# Substitutions in a minibinder against a peptidase inhibitor family I36 protein

The target is a peptidase inhibitor family I36 protein from Nonomuraea.

Target sequence: MFSRVARSLAAPALATLAAMAIATSTATPASAATTAGAAVAADKLALCKPGMFCIFGDTGYRGLFFGSATNVPNVGTATAPFGFNINDHTSSFWNRTGRTMCLFTHTNFRTPLQWQRANSTAIAVGIPPNEFTPNVGKLANDATSSFAACAQT

Starting binder sequence: QRERERRKQRERKRVVRRMLSYLRKHGASPAVIAVFAAAKAAADAGEDITNDTIDALNALFEDFIDQ

In silico complex, binder last:
């Protein structure tokens, strides 16, 4: 019950990119999208669609991408067309769900991870709705095996 | 760090190969297939797959999947 992938028109052809940018000028979807766009590059807005929790294999929302609208008990075998081994290098995220999300070091939602707030040394466990970080920090880096709403039990 | 970067490149190559196989199987356009095939060929020749390349491939793949 989750979209496998976010969609964007980032083709190698310049015209395709321009068309996607023009199409995304859809009548100001919620000011939240504008706020997120200031912190996250525009092409990432098309990848990480509303309702998804999204993880990235490198800092700055770069690298291999995986997103899900539902809880993911095993990121390494998640149901994208292929299991992506992104759990080795989950380095940034974006929570576009309406729920507080948690990262876990083990599969099946075991052992919540601590992550570092953007532009801060503050450490947190729960990821509030619309929260994002370009760098999850040392404690969460190289550690995420599952993710889910923190109150899923 | 250098060992971690090598592992990252192997993972990227694996994912690009799987994306290319999926696109071929599901009838992606020759232009889209050519982009992924070129990325795979460069990786097979020993070139690192950069973040810029991955960003472009991610966007193309997600666009195809969403159709």
């Amino acid at each position: 019950m989750f979209s496998r992938v976010a969609r964007s028109l980032a083709a190698p052809a310049l015209a395709t990119l321009a068309a996607m940018a023009i199409a995304t000028s859809t009548a100001t979807p919620a000011s939240a999208a504008t706020t997120a766009g200031a912190a996250v590059a525009a092409d990432k807005l098309a990848l990480c669609k509303p309702g998804m929790f999204c993880i990235f294999g490198d800092t700055g929302y770069r690298g291999l991408f995986f997103g899900s609208a539902t809880n993911v008990p095993n990121v390494g075998t998640a149901t994208a067309p292929f299991g992506f081994n992104i759990n080795d290098h989950t380095s940034s995220f974006w929570n576009r769900t309406g729920r507080t999300m948690c990262l876990f070091t083990h599969t099946n939602f075991r052992t919540p991870l601590q992550w570092q707030r953007a532009n801060s040394t503050a450490i947190a466990v729960g990821i509030p709705p619309n929260e994002f970080t370009p760098n999850v920090g040392k404690l969460a880096n190289d550690a995420t095996s599952s993710f889910a709403a923190c109150a899923q039990t | 760090q250098r060992e971690r970067e090598r592992r990252k490149q192997r993972e990227r190559k694996r994912v690009v190969r799987r994306m290319l196989s999926y696109l071929r199987k599901h009838g992606a356009s020759p232009a889209v297939i050519a982009v992924f095939a070129a990325a795979k060929a460069a990786a097979d020749a020993g070139e690192d797959i950069t973040n810029d390349t991955i960003d472009a491939l991610n966007a193309l793949f997600e666009d195809f999947i969403d159709q």

Nothing here is tested at the bench: the structures and all changes in binding are computed predictions.

## Lys8 to Glu and Arg12 to Glu

These two substitutions in the binder's first helix are predicted to diminish binding sharply relative to the parent, the best design so far. Both original residues form salt bridges with target Asp58, and Arg12 also lies against target Leu64. The variant has no reliable pose, plausibly because the glutamates turn attraction to Asp58 into repulsion.

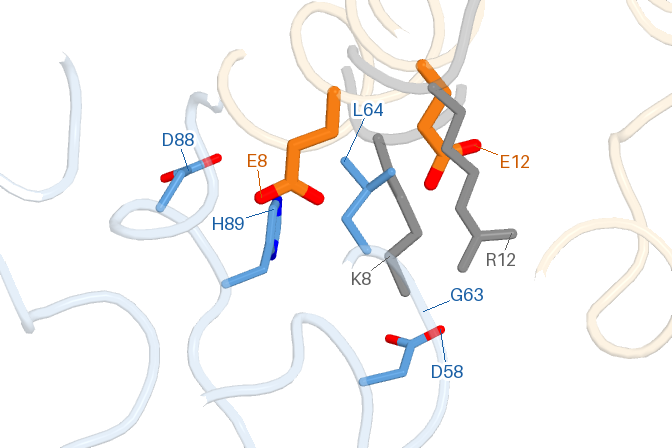
Lys8 to Glu and Arg12 to Glu, laid onto the parent's pose near target Asp58 and Leu64, with old side chains gray, new ones orange and target residues blue. Each close-up shows one of several predicted models, with close polar atoms joined by dashes; the text counts only contacts that most of the models share.

## Val15 to Leu and Leu60 to Met

This pair is predicted to be very harmful. In the parent, Val15 in the first helix nestles against target Leu64 and Phe84, while Leu60 in the third has no stable partner on the target. A longer leucine may crowd that hydrophobic patch, but the variant's placement is too uncertain to tell.

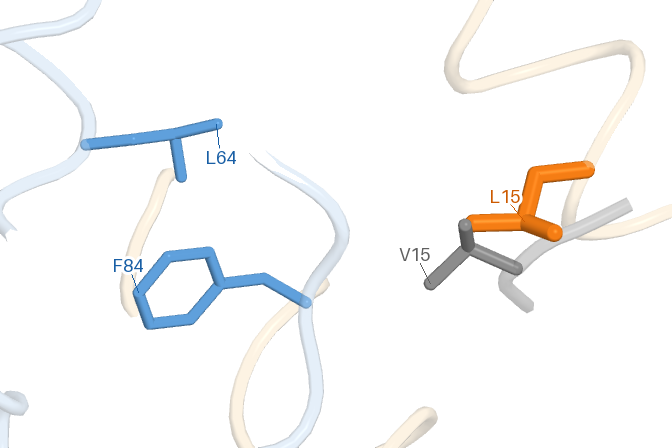
Val15 to Leu, beside target Leu64 and Phe84.

## Arg4 to Ala, Phe64 to Leu and Gln67 to Arg

The prediction for these substitutions is strongly deleterious, with no dependable pose. Alanine cannot keep the salt bridge from Arg4, early in the first helix, to target Asp142. The binder's Phe64 and Gln67, near its C terminus, have no consistent target contacts, though indirect effects remain possible.

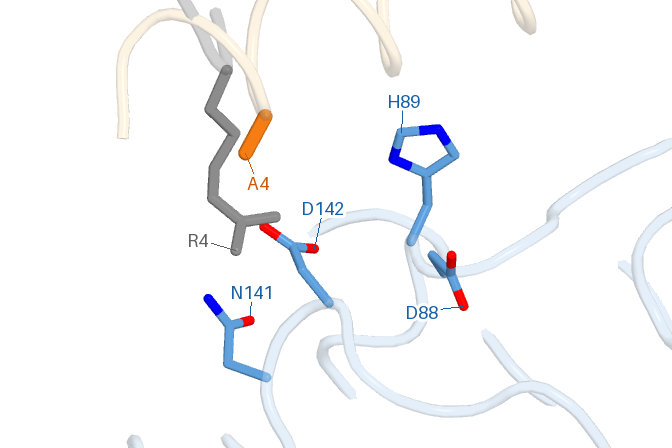
Arg4 to Ala, near target His89 and Asp142.

## Arg18 to Lys and Asn51 to His

Binding is predicted to diminish greatly, and the complex is poorly defined. The parent's Arg18, in the first helix, rests on target Phe82. Its Asn51, in the third, hydrogen bonds to target Asp58 and touches target Arg62. A bulkier histidine ring may not reproduce that geometry, although the lysine could also contribute.

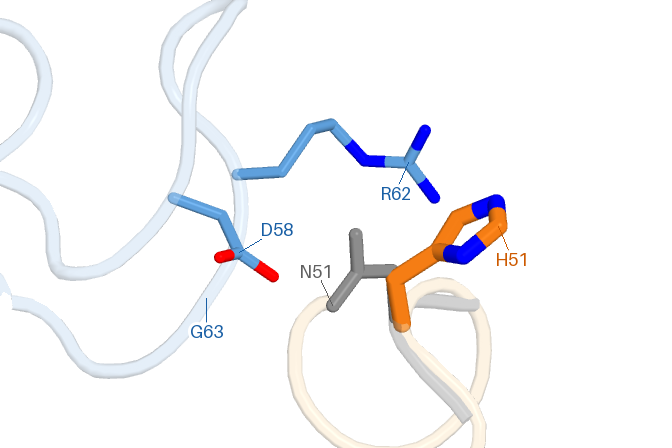
Asn51 to His, laid onto the parent's pose near target Asp58 and Arg62.

## Glu11 to Trp and Val35 to Ala

Together these are predicted to be highly harmful. The binder's Glu11, in the first helix, only grazes target Leu64, Asn85 and His89, and Val35 in the second makes no lasting contact. Tryptophan may be too large for this site, but no credible pose emerges to show it.

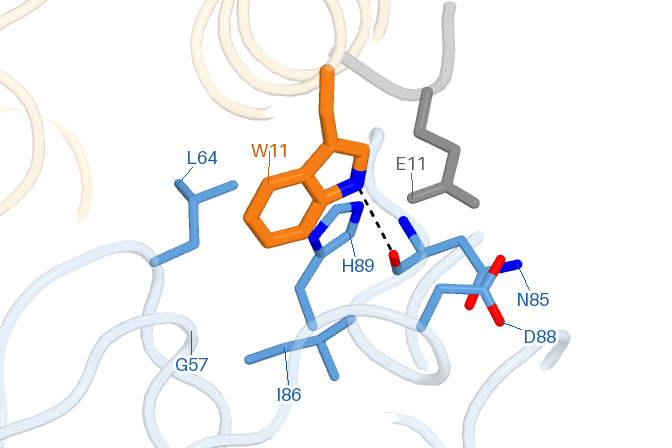
Glu11 to Trp, near target Leu64, Asn85 and His89.

## Asp55 to Glu and Phe61 to Lys

These third-helix substitutions are predicted to be severely deleterious and leave the pose unresolved. The parent's Asp55 pairs with target Lys44 and Arg62, despite sitting near the like-charged target Asp43, and Phe61 leans on target Pro81. Glutamate keeps the charge but may misplace it, while lysine gives up an aromatic surface.

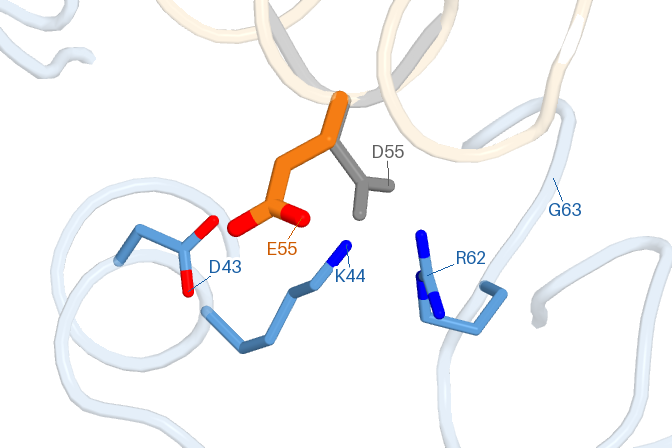
Asp55 to Glu, laid onto the parent's pose near target Asp43, Lys44 and Arg62.

## Arg12 to Met and Leu60 to Thr

This variant is predicted to diminish binding, and it cannot be placed with confidence. Methionine could preserve Arg12's packing against target Leu64, but not its salt bridge to target Asp58. The missing charge is a reasonable suspect, although threonine at binder position 60 may also unsettle the third helix.

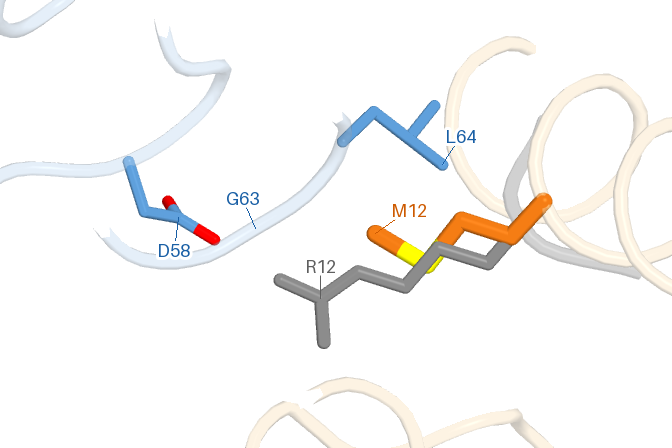
Arg12 to Met, beside target Asp58 and Leu64.

## Arg4 to Asn, Met19 to Ile and Phe61 to Leu

The combination is predicted to be harmful. Asparagine removes the charge that Arg4 offers target Asp142, and leucine replaces the ring that meets target Pro81. The parent's Met19, in the first helix, merely brushes target Phe82 and Phe84. With no trustworthy pose, these effects cannot be separated.

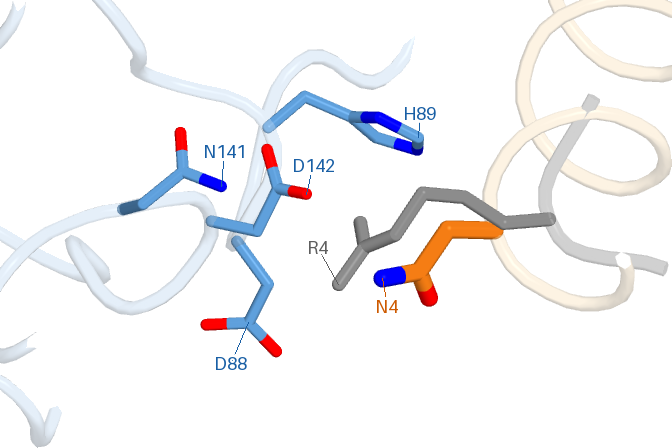
Arg4 to Asn, near target His89 and Asp142.

## Glu11 to Pro and Asp55 to Asn

A steep loss of binding is predicted, with no well-defined complex. The binder's Glu11 has only glancing contacts, but proline lacks a backbone amide hydrogen and may disrupt the first helix. Asparagine at binder position 55 cannot form the salt bridges to target Lys44 and Arg62. Either change could be enough.

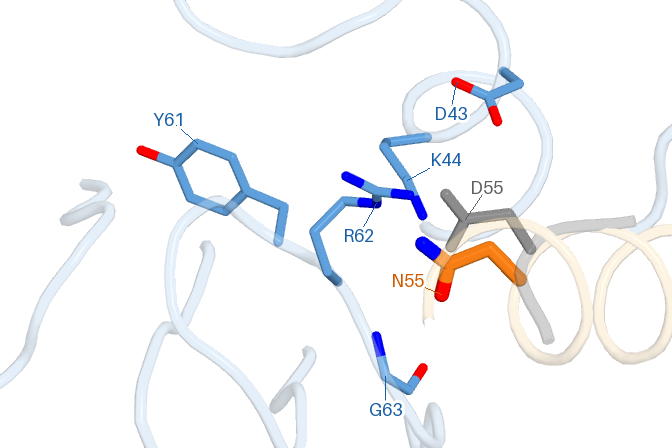
Asp55 to Asn, laid onto the parent's pose near target Asp43, Lys44 and Arg62.

## Leu60 to Phe and Ile65 to Ser

This third-helix pair is predicted to be deleterious. Neither residue consistently touches the target in the parent, and the variant's pose is unreliable, so the contacts offer no explanation.

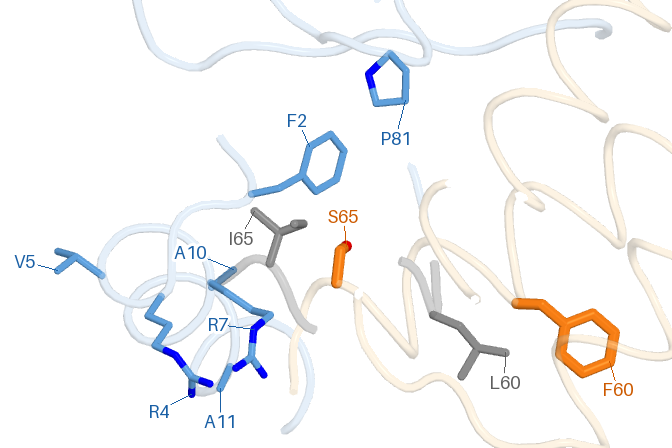
Leu60 to Phe and Ile65 to Ser, with target Phe2, Val5 and Pro81 among the residues drawn.

## Ile54 to Ser and Glu62 to Leu

These substitutions are predicted to diminish binding drastically, leaving no convincing pose. In the parent's third helix, Ile54 covers target Gly63 and Leu64, and Glu62 lies against target Leu47 and Phe65. Leucine looks chemically suited to the latter pair, so the nonpolar surface lost with serine may be the greater problem.

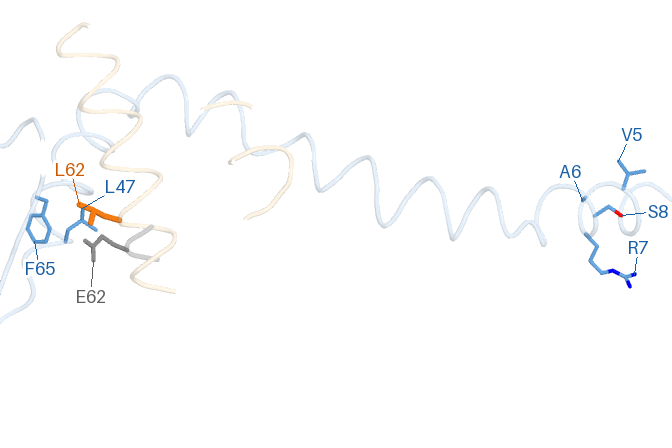
Glu62 to Leu, near target Leu47 and Phe65.

## Lys8 to Asn, Tyr22 to Leu and Gln67 to Thr

This set is predicted to be very harmful, and its docking is uncertain. Short, neutral asparagine cannot replace Lys8's salt bridge to target Asp58. Leucine removes the first-helix tyrosine ring that meets target Pro81 and Phe82, while the terminal Gln67 has no regular contact to lose.

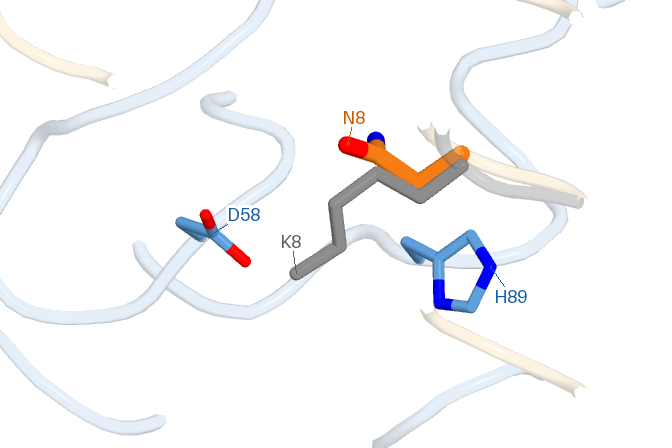
Lys8 to Asn, laid onto the parent's pose near target Asp58 and His89.

## Val35 to Arg and Glu62 to Phe

The pair is predicted to boost binding, and this variant becomes the parent. The binder's Phe62 meets target Leu47 and Phe65, as the glutamate did, but an aromatic ring probably suits these nonpolar partners better than a carboxylate. Arg35, like the valine, makes no sustained target contact. The pose also shifts, bringing binder Ile65 against target Pro81, so neither substitution can take sole credit.

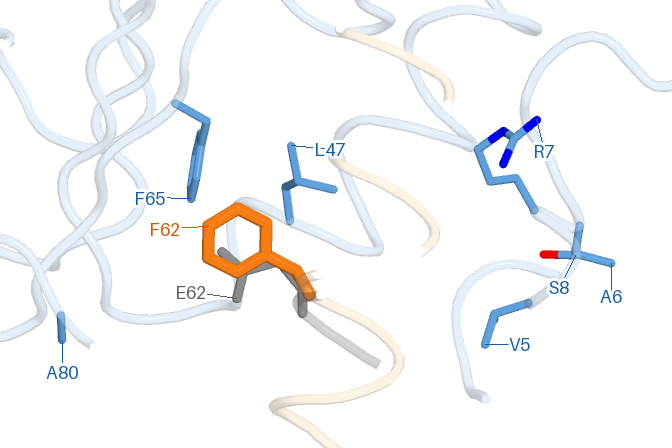
Glu62 to Phe, near target Leu47 and Phe65.

## Arg12 to Lys and Ala59 to Ile

These substitutions are predicted to be beneficial, and both pass into the next parent. Lys12 retains the salt bridge to target Asp58 and the packing on target Leu64, which fits a need for positive charge suggested by the glutamate and methionine variants. In the third helix, Ala59 only skims target Leu47, whereas the larger Ile59 packs against target Asp43, perhaps filling spare room.

Elsewhere, binder Lys8 gains a hydrogen bond to the backbone of target Gly57. Binder Tyr22 and Ile65 settle against target Phe82, with Ile65 leaving Pro81.

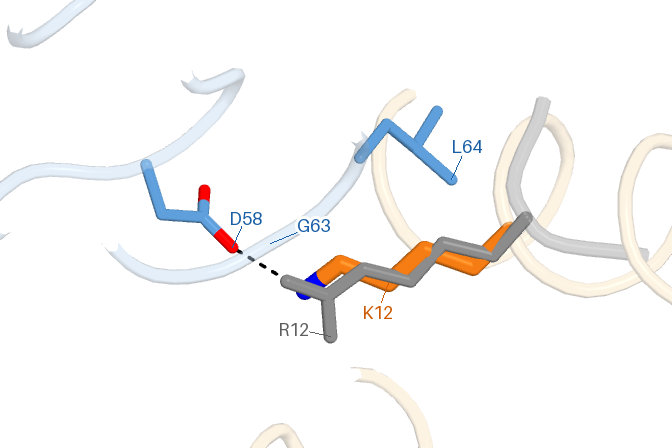
Arg12 to Lys, beside target Asp58 and Leu64.

## Arg18 to Phe and Asn51 to Asp

This variant is predicted to be strongly deleterious. In the current parent, Arg18 hydrogen bonds to the backbone of target Gly83 and packs against Gly83 and Phe84; phenylalanine keeps only the Gly83 packing. Binder Asp51 still touches target Arg62, but trades a hydrogen bond to target Asp58 for a probably repulsive pairing of negative charges.

Binder Glu11 gains contact with target Leu64, but binder Met19 and Phe61 leave target Phe84, and binder Tyr22 leaves target Phe82.

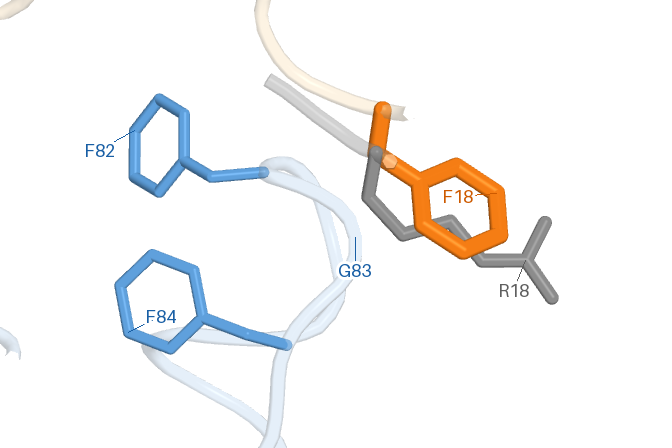
Arg18 to Phe, beside target Phe82, Gly83 and Phe84.

## Arg18 to Phe, Val32 to Thr and Asn51 to Asp

Binding is again predicted to diminish sharply. The binder's Phe18 now reaches target Phe82 as well as Gly83, but Asp51 still faces the like charge of target Asp58. Position 32, in the second helix, has no persistent target contact with either side chain. Binder Tyr22 and Phe61 lose their respective contacts with target Phe82 and Phe84.

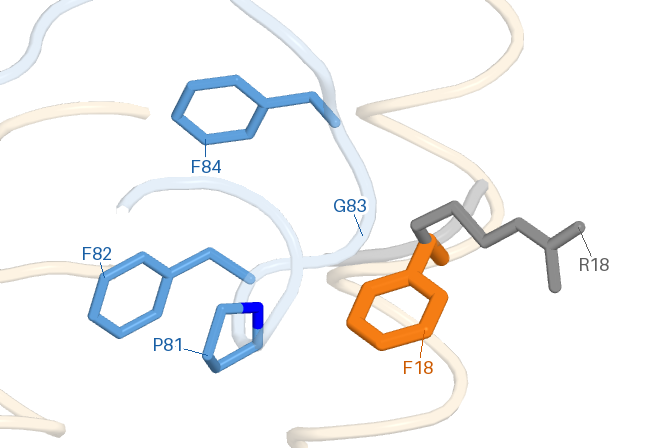
Arg18 to Phe, with target Pro81, Phe82, Gly83 and Phe84.

## Arg18 to Phe, Thr53 to Val and Ile65 to Lys

These three are predicted to boost binding greatly and are all carried forward. The binder's Phe18 gives up arginine's backbone hydrogen bond and lies against target Phe82 and Gly83. In the third helix, neither Val53 nor Lys65 steadily engages the target, so Ile65's contact with Phe82 disappears.

Binder Lys8 gains packing against target Gly57 and His89, while binder Glu5 approaches the like-charged target Asp142. Binder Val15, Met19 and Tyr22 lose contact with target Leu64, Phe84 and Phe82, respectively.

The contacts alone do not explain so large a gain. Because Phe18 appears here with Asn51 intact, Asp51 is the likelier culprit in the two preceding variants, though no substitution is tested alone.

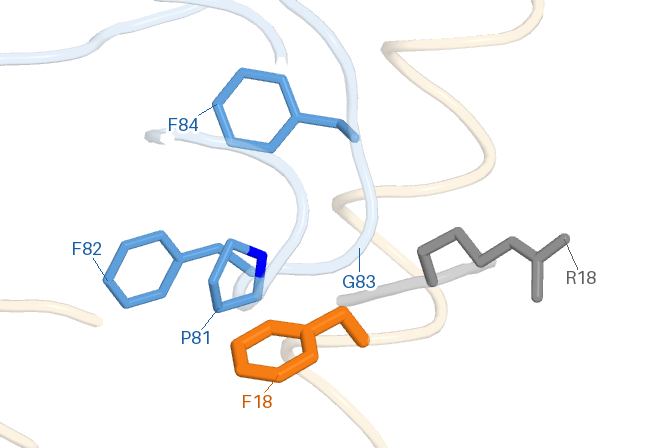
Arg18 to Phe, near target Pro81, Phe82, Gly83 and Phe84.

## Glu5 to Asp, Lys8 to Arg and Ile54 to Glu

This combination is predicted to be highly harmful. In the first helix, Asp5 escapes Glu5's proximity to target Asp58 and Asp142. However, Arg8 keeps none of lysine's salt bridges to those aspartates or its contacts with target Gly57 and His89, suggesting that charge alone is insufficient. Binder Glu54 still touches target Gly63 but brings negative charge near Asp58.

Binder Glu11 also loses target Leu64 and Asn85. New contacts from binder Met19, Asn58 and Phe61 to target Phe84, Phe65 and Phe82, respectively, apparently do not compensate.

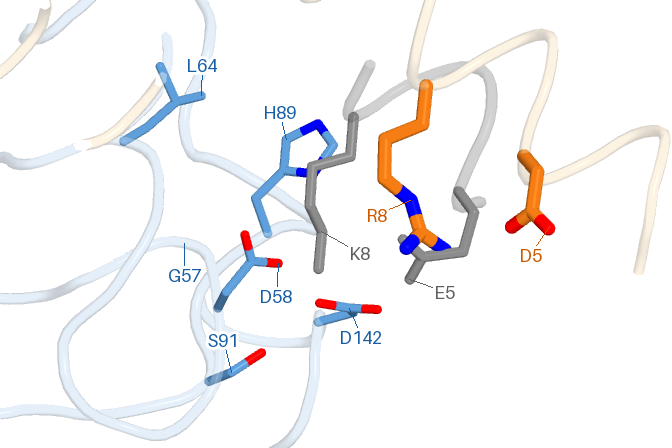
Glu5 to Asp and Lys8 to Arg, near target Gly57, Asp58, His89 and Asp142.

## What the predictions favor

The best design carries Arg12 to Lys, Arg18 to Phe, Val35 to Arg, Thr53 to Val, Ala59 to Ile, Glu62 to Phe and Ile65 to Lys. It is predicted to bind far better than the starting design, with a confidently modelled interface.

Final binder sequence: QRERERRKQREKKRVVRFMLSYLRKHGASPAVIARFAAAKAAADAGEDITNDVIDALNILFFDFKDQ

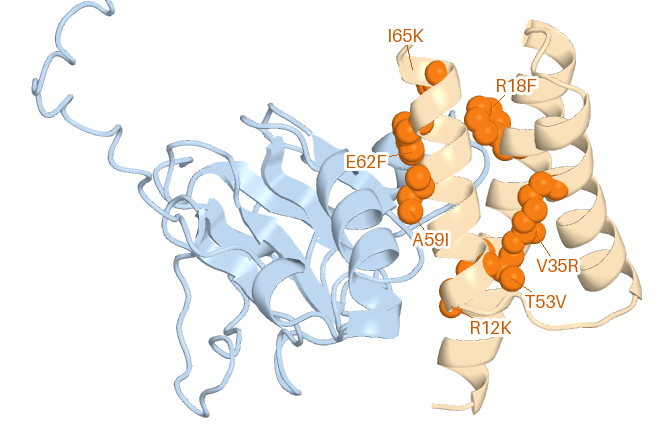
The whole final complex, with the target pale blue, the binder pale orange and side chains that differ from the start as orange spheres.

The predictions favor a binder that uses its first and third helices to match the target's charges. Target Asp58 takes salt bridges from binder Lys8 and Lys12 and a hydrogen bond from neutral Asn51. Binder Asp52 pairs with target Arg62, and binder Asp55 with both Arg62 and Lys44. Binder Glu11, Arg14 and Asn58 add hydrogen bonds to the target's Asn85 backbone, Gly83 backbone and Lys44, respectively.

Around these, the predictions favor nonpolar binder side chains: compact Val15 on target Phe84, isoleucines at 54 and 59 against target Gly63 and the Asp43–Lys44 segment, and phenylalanines at 18 and 62 against target Phe82 and Leu47.

Since substitutions are only tested in groups, the cautions are inferences. The predictions disfavor new negative charge near target Asp58, at binder positions 8, 12, 51 or 54, and proline or tryptophan at binder position 11. Even charge-preserving replacements of binder Lys8 and Asp55 occur only in variants predicted to bind far worse.